# Changing an antibody Fv against a quinoa protein

The target is a ubiquitin-like domain-containing protein from Chenopodium quinoa.

Target sequence: MDGSSSKSTKKKGSAQGESEKKMKITVMKENTKNISYNIKRDFALERLMFDYCQNLGVDYKGFKFTYLGKQISDFDTPNLLQMEDEDVIDCWADQIGGH

Starting Fv, with heavy and light chains each numbered sequentially: VH: EVQLVESGGGLIQPGGSLRLSCVVSGFIINFYSMSWIRQAPGKGLEWVSVISLSGSTSYADSVKGRFTISRDSSQNTLYLQMNSLRAEDTAVYYCARSDNYFDAWGQGTLVTVSS VL: DIQMTQSPSPLSASVGDRVTITCQASQDLVSPYNWYQQKPGKAPKLLIHDTDDRPAGVPSRFSGSGSGTDFTFTISSLQPEDIATYYCQQRYGSNFTFGGGTKVEIK

Backbone model:
């Protein structure tokens, strides 16, 4: 829930909508400017990855996301992957079909 | 306005099958993870299944192999195919919009499995 | 699956009382808790998500806190319309688990 007020009713901007323990995660994609997100360690990464694609105007299903070279699963969170503050997620074009 | 409306519940004998539908409005179903949650009469809430934004699915152990969650974006509808129904599947079934939490719920549809 | 225990259940209190419900997981999944209100015959309603975040439209008397395996939900001044069953819930990966519920009644 970054640049939009967003999905969970961003709230943002509401003092009661804010939480401690947020971490900064940056999504990097070749030839694309980086976008950073401040999220809770238990935030569903699929939401972040989908919102990243929406920000770029591209179809989420056409891309893969990796952390430390491993593909992020649909149900992963920063805590499940043991991510640290300032960590990076890499975004790649999806290699559909293997051919 | 976000709305979720379940249908397809009813009375069925053990071993039978039912398909539940949940028509959503106010959002595009494929932009969210969606879940089914059930509540047996007089009991607490039990999560049943989820389908992620990308279409990956997961199931509670009690329904694995018998229930299938799916969706149809052209109809903005979530489905739960329930096969090999048992008496313990008797419950009100809710559909809910979900990421980490269930921020919108339908009113539920009752499934009764008895002889 | 993770066991989640809510206490007390049931809970009796007077209008105006501060009500506290706790939820304890059998192990620390380092994941936030969510809280739902369910009135008889109605669908559950989200009151608190991500431990302490209150969605727009939820009265300020509802709050949450906690960490590790111990999480609390508080109604600062119980109102007659707050009579309901309250559920905690936690996600871990692709699994979602509810607590057993706490029915709040008026003394």
């Amino acid at each position: 829930m970054d640049g939009s007020s967003s999905k969970s009713t961003k709230k943002k901007g509401s003092a009661q909508g804010e939480s401690e323990k947020k971490m900064k995660i940056t999504v990097m994609k070749e030839n694309t400017k980086n976008i950073s997100y401040n999220i809770k360690r238990d935030f569903a990464l699929e939401r972040l990855m989908f919102d990243y694609c929406q920000n770029l105007g591209v179809d989420y299903k056409g891309f893969k996301f990796t952390y430390l070279g491993k593909q992020i699963s649909d149900f992963d969170t920063p805590n499940l992957l043991q991510m640290e503050d300032e960590d990076v997620i890499d975004c790649w074009a999806d290699q559909i079909g293997g051919h | 306005e976000v709305q979720l409306v379940e249908s397809g519940g009813g009375l069925i004998q053990p071993g039978g099958s039912l398909r539940l539908s949940c028509v959503v409005s106010g959002f595009i179903i494929n932009f969210y993870s969606m879940s089914w949650i059930r509540q047996a009469p007089g009991k607490g809430l039990e999560w049943v299944s989820v389908i992620s934004l990308s279409g990956s699915t997961s199931y509670a152990d009690s329904v694995k192999g018998r229930f299938t969650i799916s969706r149809d974006s052209s109809q903005n509808t979530l489905y739960l195919q329930m096969n090999s129904l048992r008496a313990e599947d008797t419950a009100v079934y809710y559909c809910a919009r979900s990421d980490n939490y269930f921020d919108a719920w339908g009113q539920g549809t009752l499934v009764t499995v008895s002889s | 699956d993770i066991q989640m225990t809510q206490s007390p259940s049931p809970l009796s209190a007077s209008v105006g009382d501060r009500v506290t419900i706790t939820c304890q997981a059998s192990q620390d999944l380092v994941s936030p808790y969510n809280w739902y209100q369910q009135k008889p015959g109605k669908a559950p309603k989200l009151l608190i998500h991500d431990t302490d975040d209150r969605p727009a439209g939820v009265p300020s008397r509802f709050s949450g806190s906690g960490s590790g395996t111990d999480f609390t939900f508080t109604i600062s001044s119980l109102q007659p319309e707050d009579i309901a069953t309250y559920y905690c819930q936690q996600r871990y990966g692709s699994n979602f688990t509810f607590g057993g519920g706490t029915k709040v009644e008026i003394k």

Every structure and outcome here reflects a computed view of the interface, not a laboratory measurement.

## Design 1

The starting Fv is the first template, the design on which changes are made. Light Ser31, which grazes target Asp42, changes to Gly, and light Ser94, which rests against target Phe75, to Ala.

Predicted affinity stays about the same, and the template is kept. Both new residues keep their neighbors, although the pose shifts and some contacts elsewhere are lost. Neither serine hydroxyl appears essential.

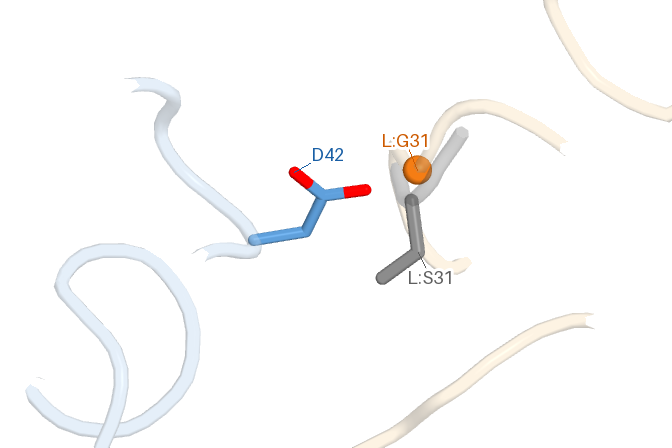
Light Ser31 (gray) to Gly (orange), with target Asp42 (blue). Throughout, dashed lines are the polar contacts of just the one model drawn; the discussion ignores those that don't recur across predictions.

## Design 2

Heavy Ser54, hydrogen-bonded to target Glu46 and Asp74, changes to Gly. Heavy Tyr101, with no lasting contact, becomes Arg, and light Ser94, against target Phe75, becomes Lys.

The variant's modelled affinity seems lower than the template's. No reliable pose emerges. Losing a hydroxyl that suits the target's carboxylates may contribute, as may the added positive charges.

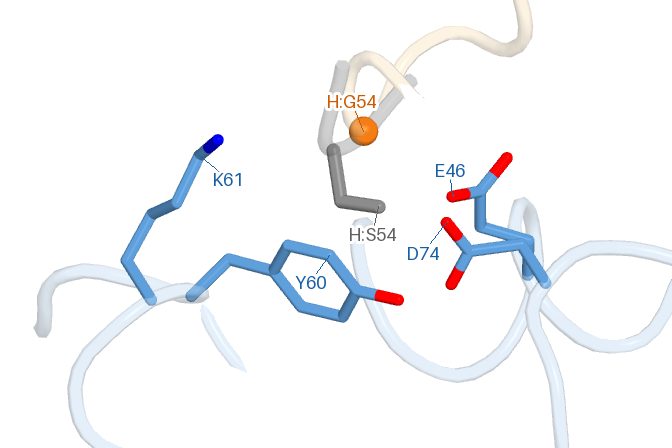
Heavy Ser54 to Gly, with target Glu46, Tyr60, Lys61 and Asp74.

## Design 3

Heavy Ser52 changes to Val and heavy Asn100 to Lys. The serine hydrogen-bonds to target Asp74 and touches Phe75; the asparagine lies against target Phe43 and Ala44, bonding to the latter's backbone.

The variant is predicted to rank far below the template as a binder, and its placement is uncertain. Valine cannot supply the serine's hydrogen bond, and lysine probably fits poorly where a short, neutral amide meets backbone.

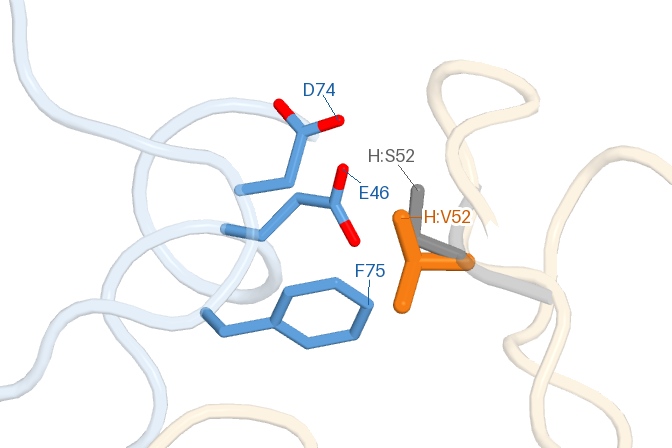
Heavy Ser52 to Val, with target Glu46, Asp74 and Phe75.

## Design 4

Heavy Ser54, the partner of target Glu46 and Asp74, changes to Glu. Light Asp53, salt-bridged to target Lys40, changes to Met.

The computed outcome for binding is a steep decline, with no dependable pose. A carboxylate placed between two target acids suggests repulsion, though the methionine's share is unknown.

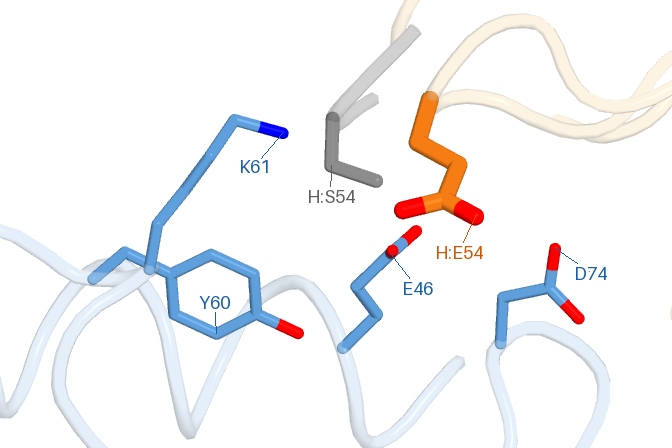
Heavy Ser54 to Glu, with target Glu46, Tyr60, Lys61 and Asp74.

## Design 5

Light Ser31, at the edge of target Asp42, changes to Asn; light Ala56, without a steady contact, to Gly; and light Ser94, against target Phe75, to Ile.

Carrying these, the binder forms a much weaker predicted interaction than the template. It cannot be placed confidently, so contacts do not explain the loss.

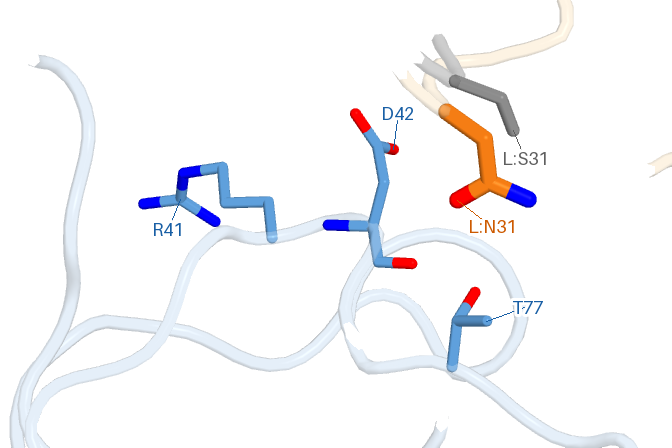
Light Ser31 to Asn, with target Arg41, Asp42 and Thr77.

## Design 6

Heavy Ser33, which brushes target Glu46, changes to Asn. Light Tyr92, lying against target Leu80, changes to Phe.

Predicted affinity goes down. Both local contacts persist, but the pose shifts: heavy Asn100 loses its hydrogen bond to target Ala44, and light Asp52 its salt bridge to target Lys40. The cost may therefore be indirect, arising from how the Fv sits.

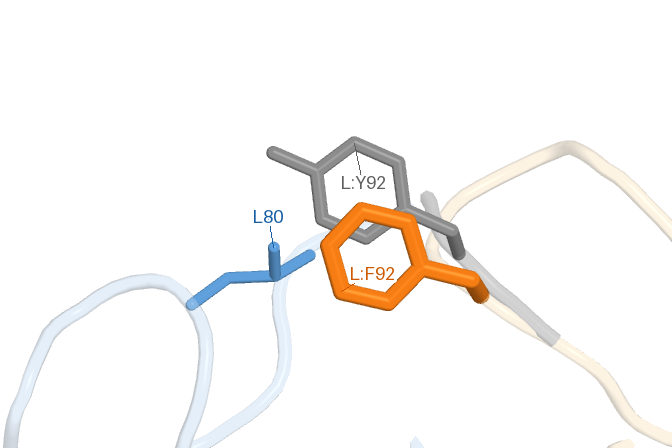
Light Tyr92 to Phe, with target Leu80.

## Design 7

Light Asp50 changes to Asn, light Asp52 to Ser and light Tyr92 to Phe. Both aspartates engage target Lys40, the first by packing and a backbone hydrogen bond, the second by a salt bridge. The tyrosine meets target Leu80.

Computed affinity appears lower than the template's, and the pose is unresolved. Neutralizing both acids may weaken attraction to the lysine, but the phenylalanine, shared with design 6, is also suspect.

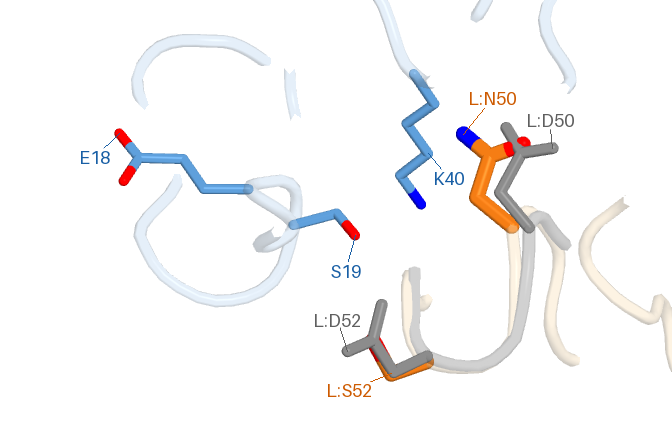
Light Asp50 to Asn and Asp52 to Ser, with target Glu18, Ser19 and Lys40.

## Design 8

Light Asp52, paired with target Lys40, changes to Arg. Light Arg54, with no stable contact, becomes Ile, and light Ser94, against target Phe75, becomes Glu.

The variant is expected to rank above the template as a binder, and it becomes the new template. Light Arg52 forms a salt bridge with target Glu20 and a hydrogen bond to the backbone of target Ala15. Light Glu94 stays against target Phe75, while light Ile54 finds no steady partner. Elsewhere, heavy Ser52 loses its bond to target Asp74 and now bonds to Glu46. The long, positive arginine plausibly helps by reaching an acidic stretch of the target, although its effect is not isolated.

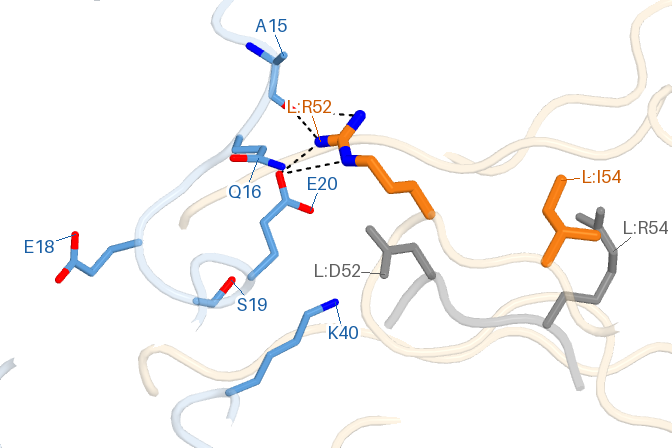
Light Asp52 to Arg and Arg54 to Ile, with target Ala15, Glu18, Glu20 and Lys40.

## Design 9

Heavy Ser52, touching target Glu46 and Phe75, changes to Thr. Heavy Leu53, nestled against target Glu46, Arg47 and Phe50, changes to Glu. Light Ser31, with only glancing contacts, becomes Gly.

The predicted result is a large decline in binding, with no trustworthy pose. The glycine is tolerated in design 1, which points toward the heavy chain. There, glutamate probably trades nonpolar packing for repulsion from target Glu46.

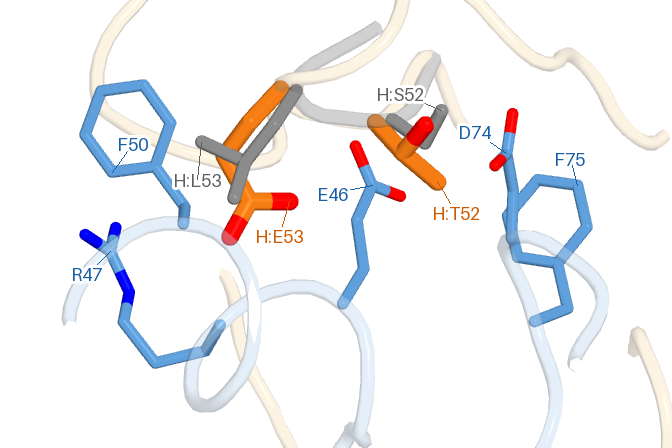
Heavy Leu53 to Glu and Ser52 to Thr, with target Glu46, Arg47, Phe50, Asp74 and Phe75.

## Design 10

Heavy Ser54, still bonded to target Glu46 and Asp74, changes to Asn. Light Glu94, against target Phe75, changes to Tyr.

The modelled interaction is far weaker than the template's, and its geometry is uncertain. Gly, Glu and Asn at heavy 54 all accompany losses, suggesting a preference for a small hydroxyl, though none is tested alone.

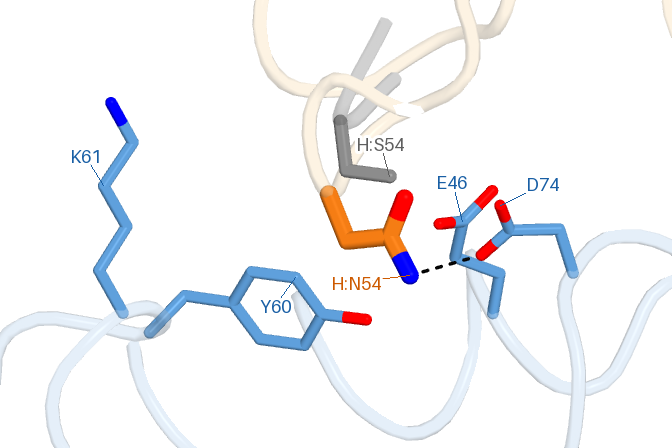
Heavy Ser54 to Asn, with target Glu46, Tyr60, Lys61 and Asp74.

## Design 11

Heavy Ser52 changes to Tyr, heavy Leu53 to Arg and heavy Ser56 to His, all in CDR-H2. The serines hydrogen-bond to target Glu46 and Asp74, respectively, and both touch Phe75. The leucine lies against target Glu46, Arg47 and Phe50.

Predicted affinity falls sharply, and no clear pose remains. The rings likely crowd a closely fitting loop, while the arginine brings like charge toward target Arg47.

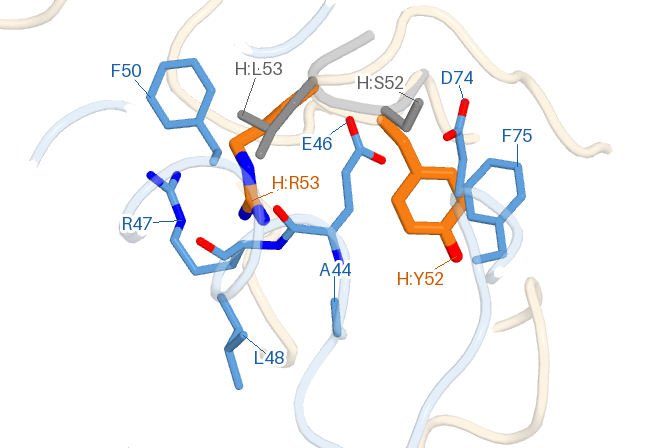
Heavy Leu53 to Arg and Ser52 to Tyr, with target Glu46, Arg47, Phe50, Asp74 and Phe75.

## Design 12

Heavy Ser98, which has no steady partner, changes to Trp. Light Asp53, salt-bridged to target Lys40, becomes Glu, and light Arg91, against target Ala44, becomes Phe.

Modelled affinity appears much higher, and this variant becomes the template. Heavy Trp98 packs against target Ala44 and Phe75, and light Phe91 against target Ala44 and Thr77. Light Glu53 only skims target Lys40. As the pose shifts, heavy Ser33 gains a hydrogen bond to target Glu46, heavy Ser52 and Ser54 lose theirs, and heavy Ser52 returns to target Asp74. The two aromatic side chains probably bury a largely nonpolar patch well enough to outweigh the lost polar contacts, but neither can be credited alone.

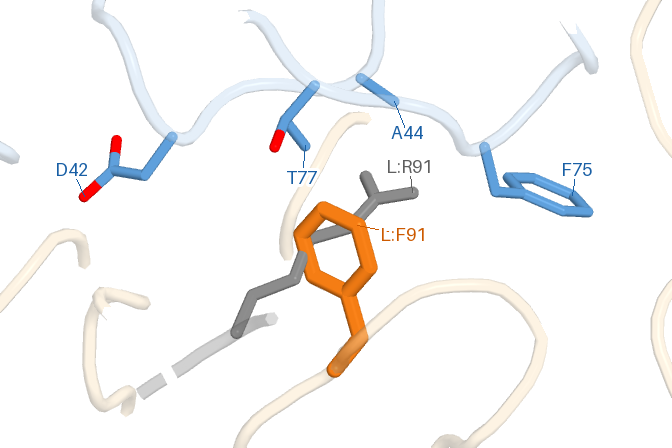
Light Arg91 to Phe, with target Asp42, Ala44, Phe75 and Thr77.

## Design 13

Light Val30, which meets target Asn79 through packing and a backbone hydrogen bond, changes to Gly. Light Pro32, against target Asp42, changes to Ala.

The prediction places this binder far below the template, without a settled pose. Both changes remove packing surface and free the backbone, so CDR-L1 may no longer hold its shape.

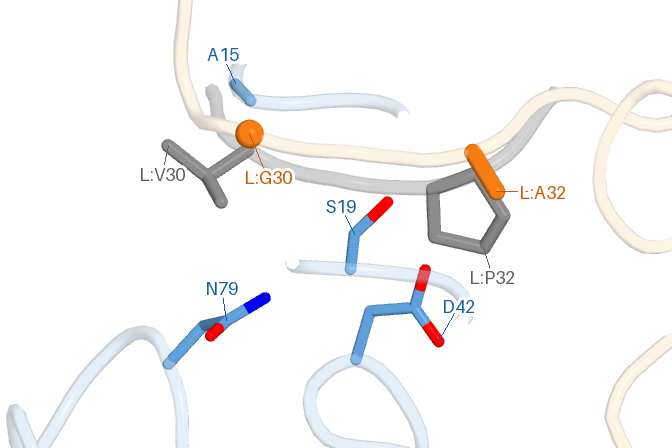
Light Val30 to Gly and Pro32 to Ala, with target Ala15, Ser19, Asp42 and Asn79.

## Design 14

Heavy Asp99, salt-bridged to target Arg47, changes to Ile. Light Asp28, just touching target Ala15, changes to Pro.

The computed outcome is a large drop in binding. Heavy Ile99 scarcely reaches the arginine, and light Pro28 has no steady contact. Heavy Trp98 also loses its packing with target Ala44, and light Val30 its bond to target Asn79. The missing charge pair is a likely cause, though proline may also distort CDR-L1.

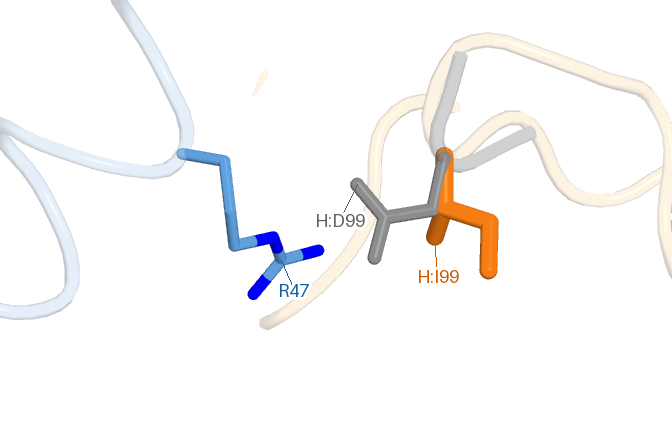
Heavy Asp99 to Ile, with target Arg47.

## Design 15

Heavy Ser33, bonded to target Glu46, changes to Thr, and heavy Ser52, bonded to target Asp74 beside Phe75, to Asn. Light Gly93, which grazes target Phe75 and Leu80, becomes Phe.

With these changes, the binder forms a far weaker predicted interaction than the template and cannot be positioned reliably. Every replacement is larger, so crowding is plausible even though threonine and asparagine can form hydrogen bonds.

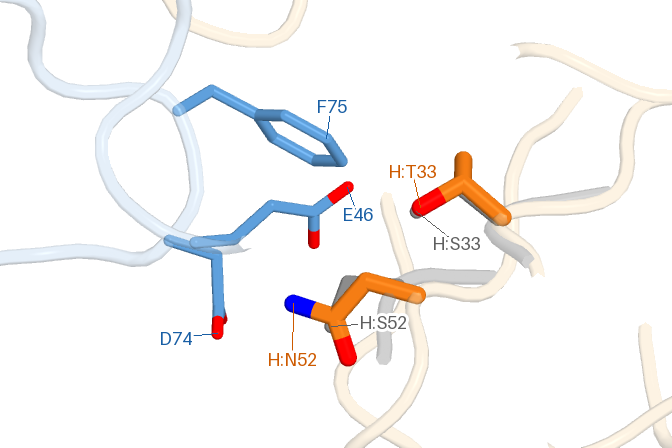
Heavy Ser52 to Asn and Ser33 to Thr, with target Glu46, Asp74 and Phe75.

## Design 16

Heavy Phe31, which touches target Phe50 and makes a backbone hydrogen bond to target Arg47, changes to Ser. Heavy Ser58, with no steady contact in this template, changes to His.

Predicted affinity goes up, and both changes enter the template. Heavy Ser31 preserves both contacts, so the ring seems dispensable. Heavy His58 reaches target Phe75, and this added packing may explain the gain, despite light Asp50 now lying near the like charge of target Glu20. The two changes are not tested separately.

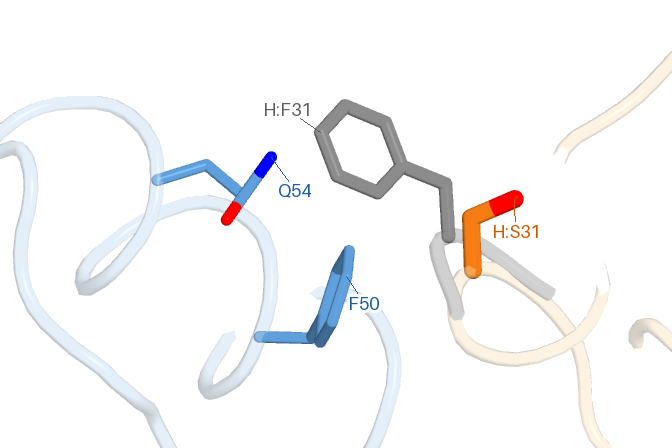
Heavy Phe31 to Ser, with target Phe50 and Gln54.

## Design 17

Heavy Asp99, paired with target Arg47, changes to Glu. Light Glu53 becomes Gln and light Gly93 becomes Met; the old residues only brush target Lys40 and Phe75, respectively.

Computed affinity seems much lower than the template's. Heavy Glu99 keeps the salt bridge, light Gln53 has no lasting contact, and light Met93 grazes target Ser73 and Phe75. The pose shifts, however: heavy Ser33 loses its bond to target Glu46, and heavy Ser52 switches from target Asp74 to Glu46. The longer acid or the bulkier methionine may push the Fv out of register.

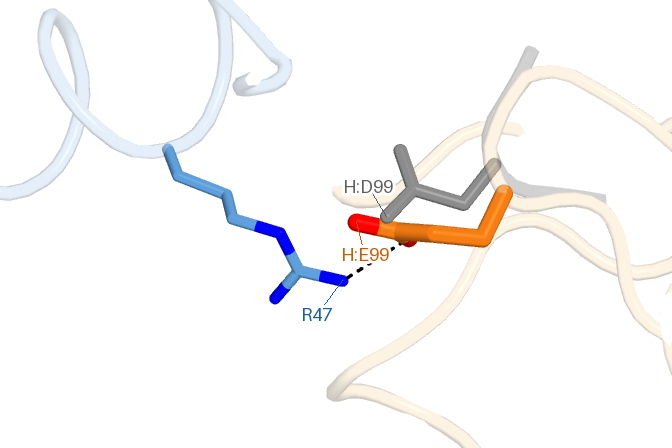
Heavy Asp99 to Glu, with target Arg47.

## What the target wants from a binder

Design 16 is the best overall, with predicted binding far stronger than that of the starting Fv. It combines the changes of designs 8, 12 and 16.

Final sequence: VH: EVQLVESGGGLIQPGGSLRLSCVVSGFIINSYSMSWIRQAPGKGLEWVSVISLSGSTHYADSVKGRFTISRDSSQNTLYLQMNSLRAEDTAVYYCARWDNYFDAWGQGTLVTVSS VL: DIQMTQSPSPLSASVGDRVTITCQASQDLVSPYNWYQQKPGKAPKLLIHDTREIPAGVPSRFSGSGSGTDFTFTISSLQPEDIATYYCQQFYGENFTFGGGTKVEIK

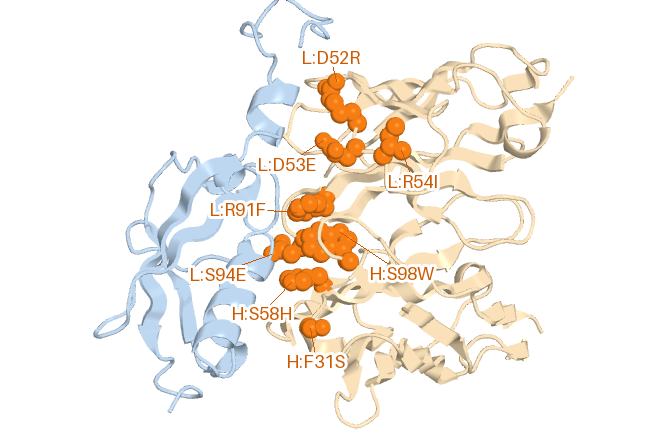
The final complex, with the target pale blue, the binder pale orange and side chains that differ from the start as orange spheres.

The predictions favor aromatic packing around target Ala44, Phe75 and Thr77, supplied by heavy Trp98 and His58 and light Phe91 and Phe96. Beside this patch, target Glu46 and Asp74 suit small hydroxyl side chains, the serines at heavy 33, 52, 54 and 56. Nonpolar heavy Leu53 covers target Phe50 and Tyr60, and compact, polar heavy Asn100 bonds to the backbone of target Ala44.

The favored charge pairs join heavy Asp99 to target Arg47, light Arg52 to target Glu20 and light Asp50 to target Lys40. Light Val30, Pro32 and Tyr92 add packing against target Asn79, Asp42 and Leu80, respectively.

The predictions disfavor designs with added bulk or charge at heavy 52 to 54, a replacement for heavy Asp99, a large residue at light 93, or smaller residues at light 30 and 32. Because every design combines changes, these preferences for individual positions remain inferences.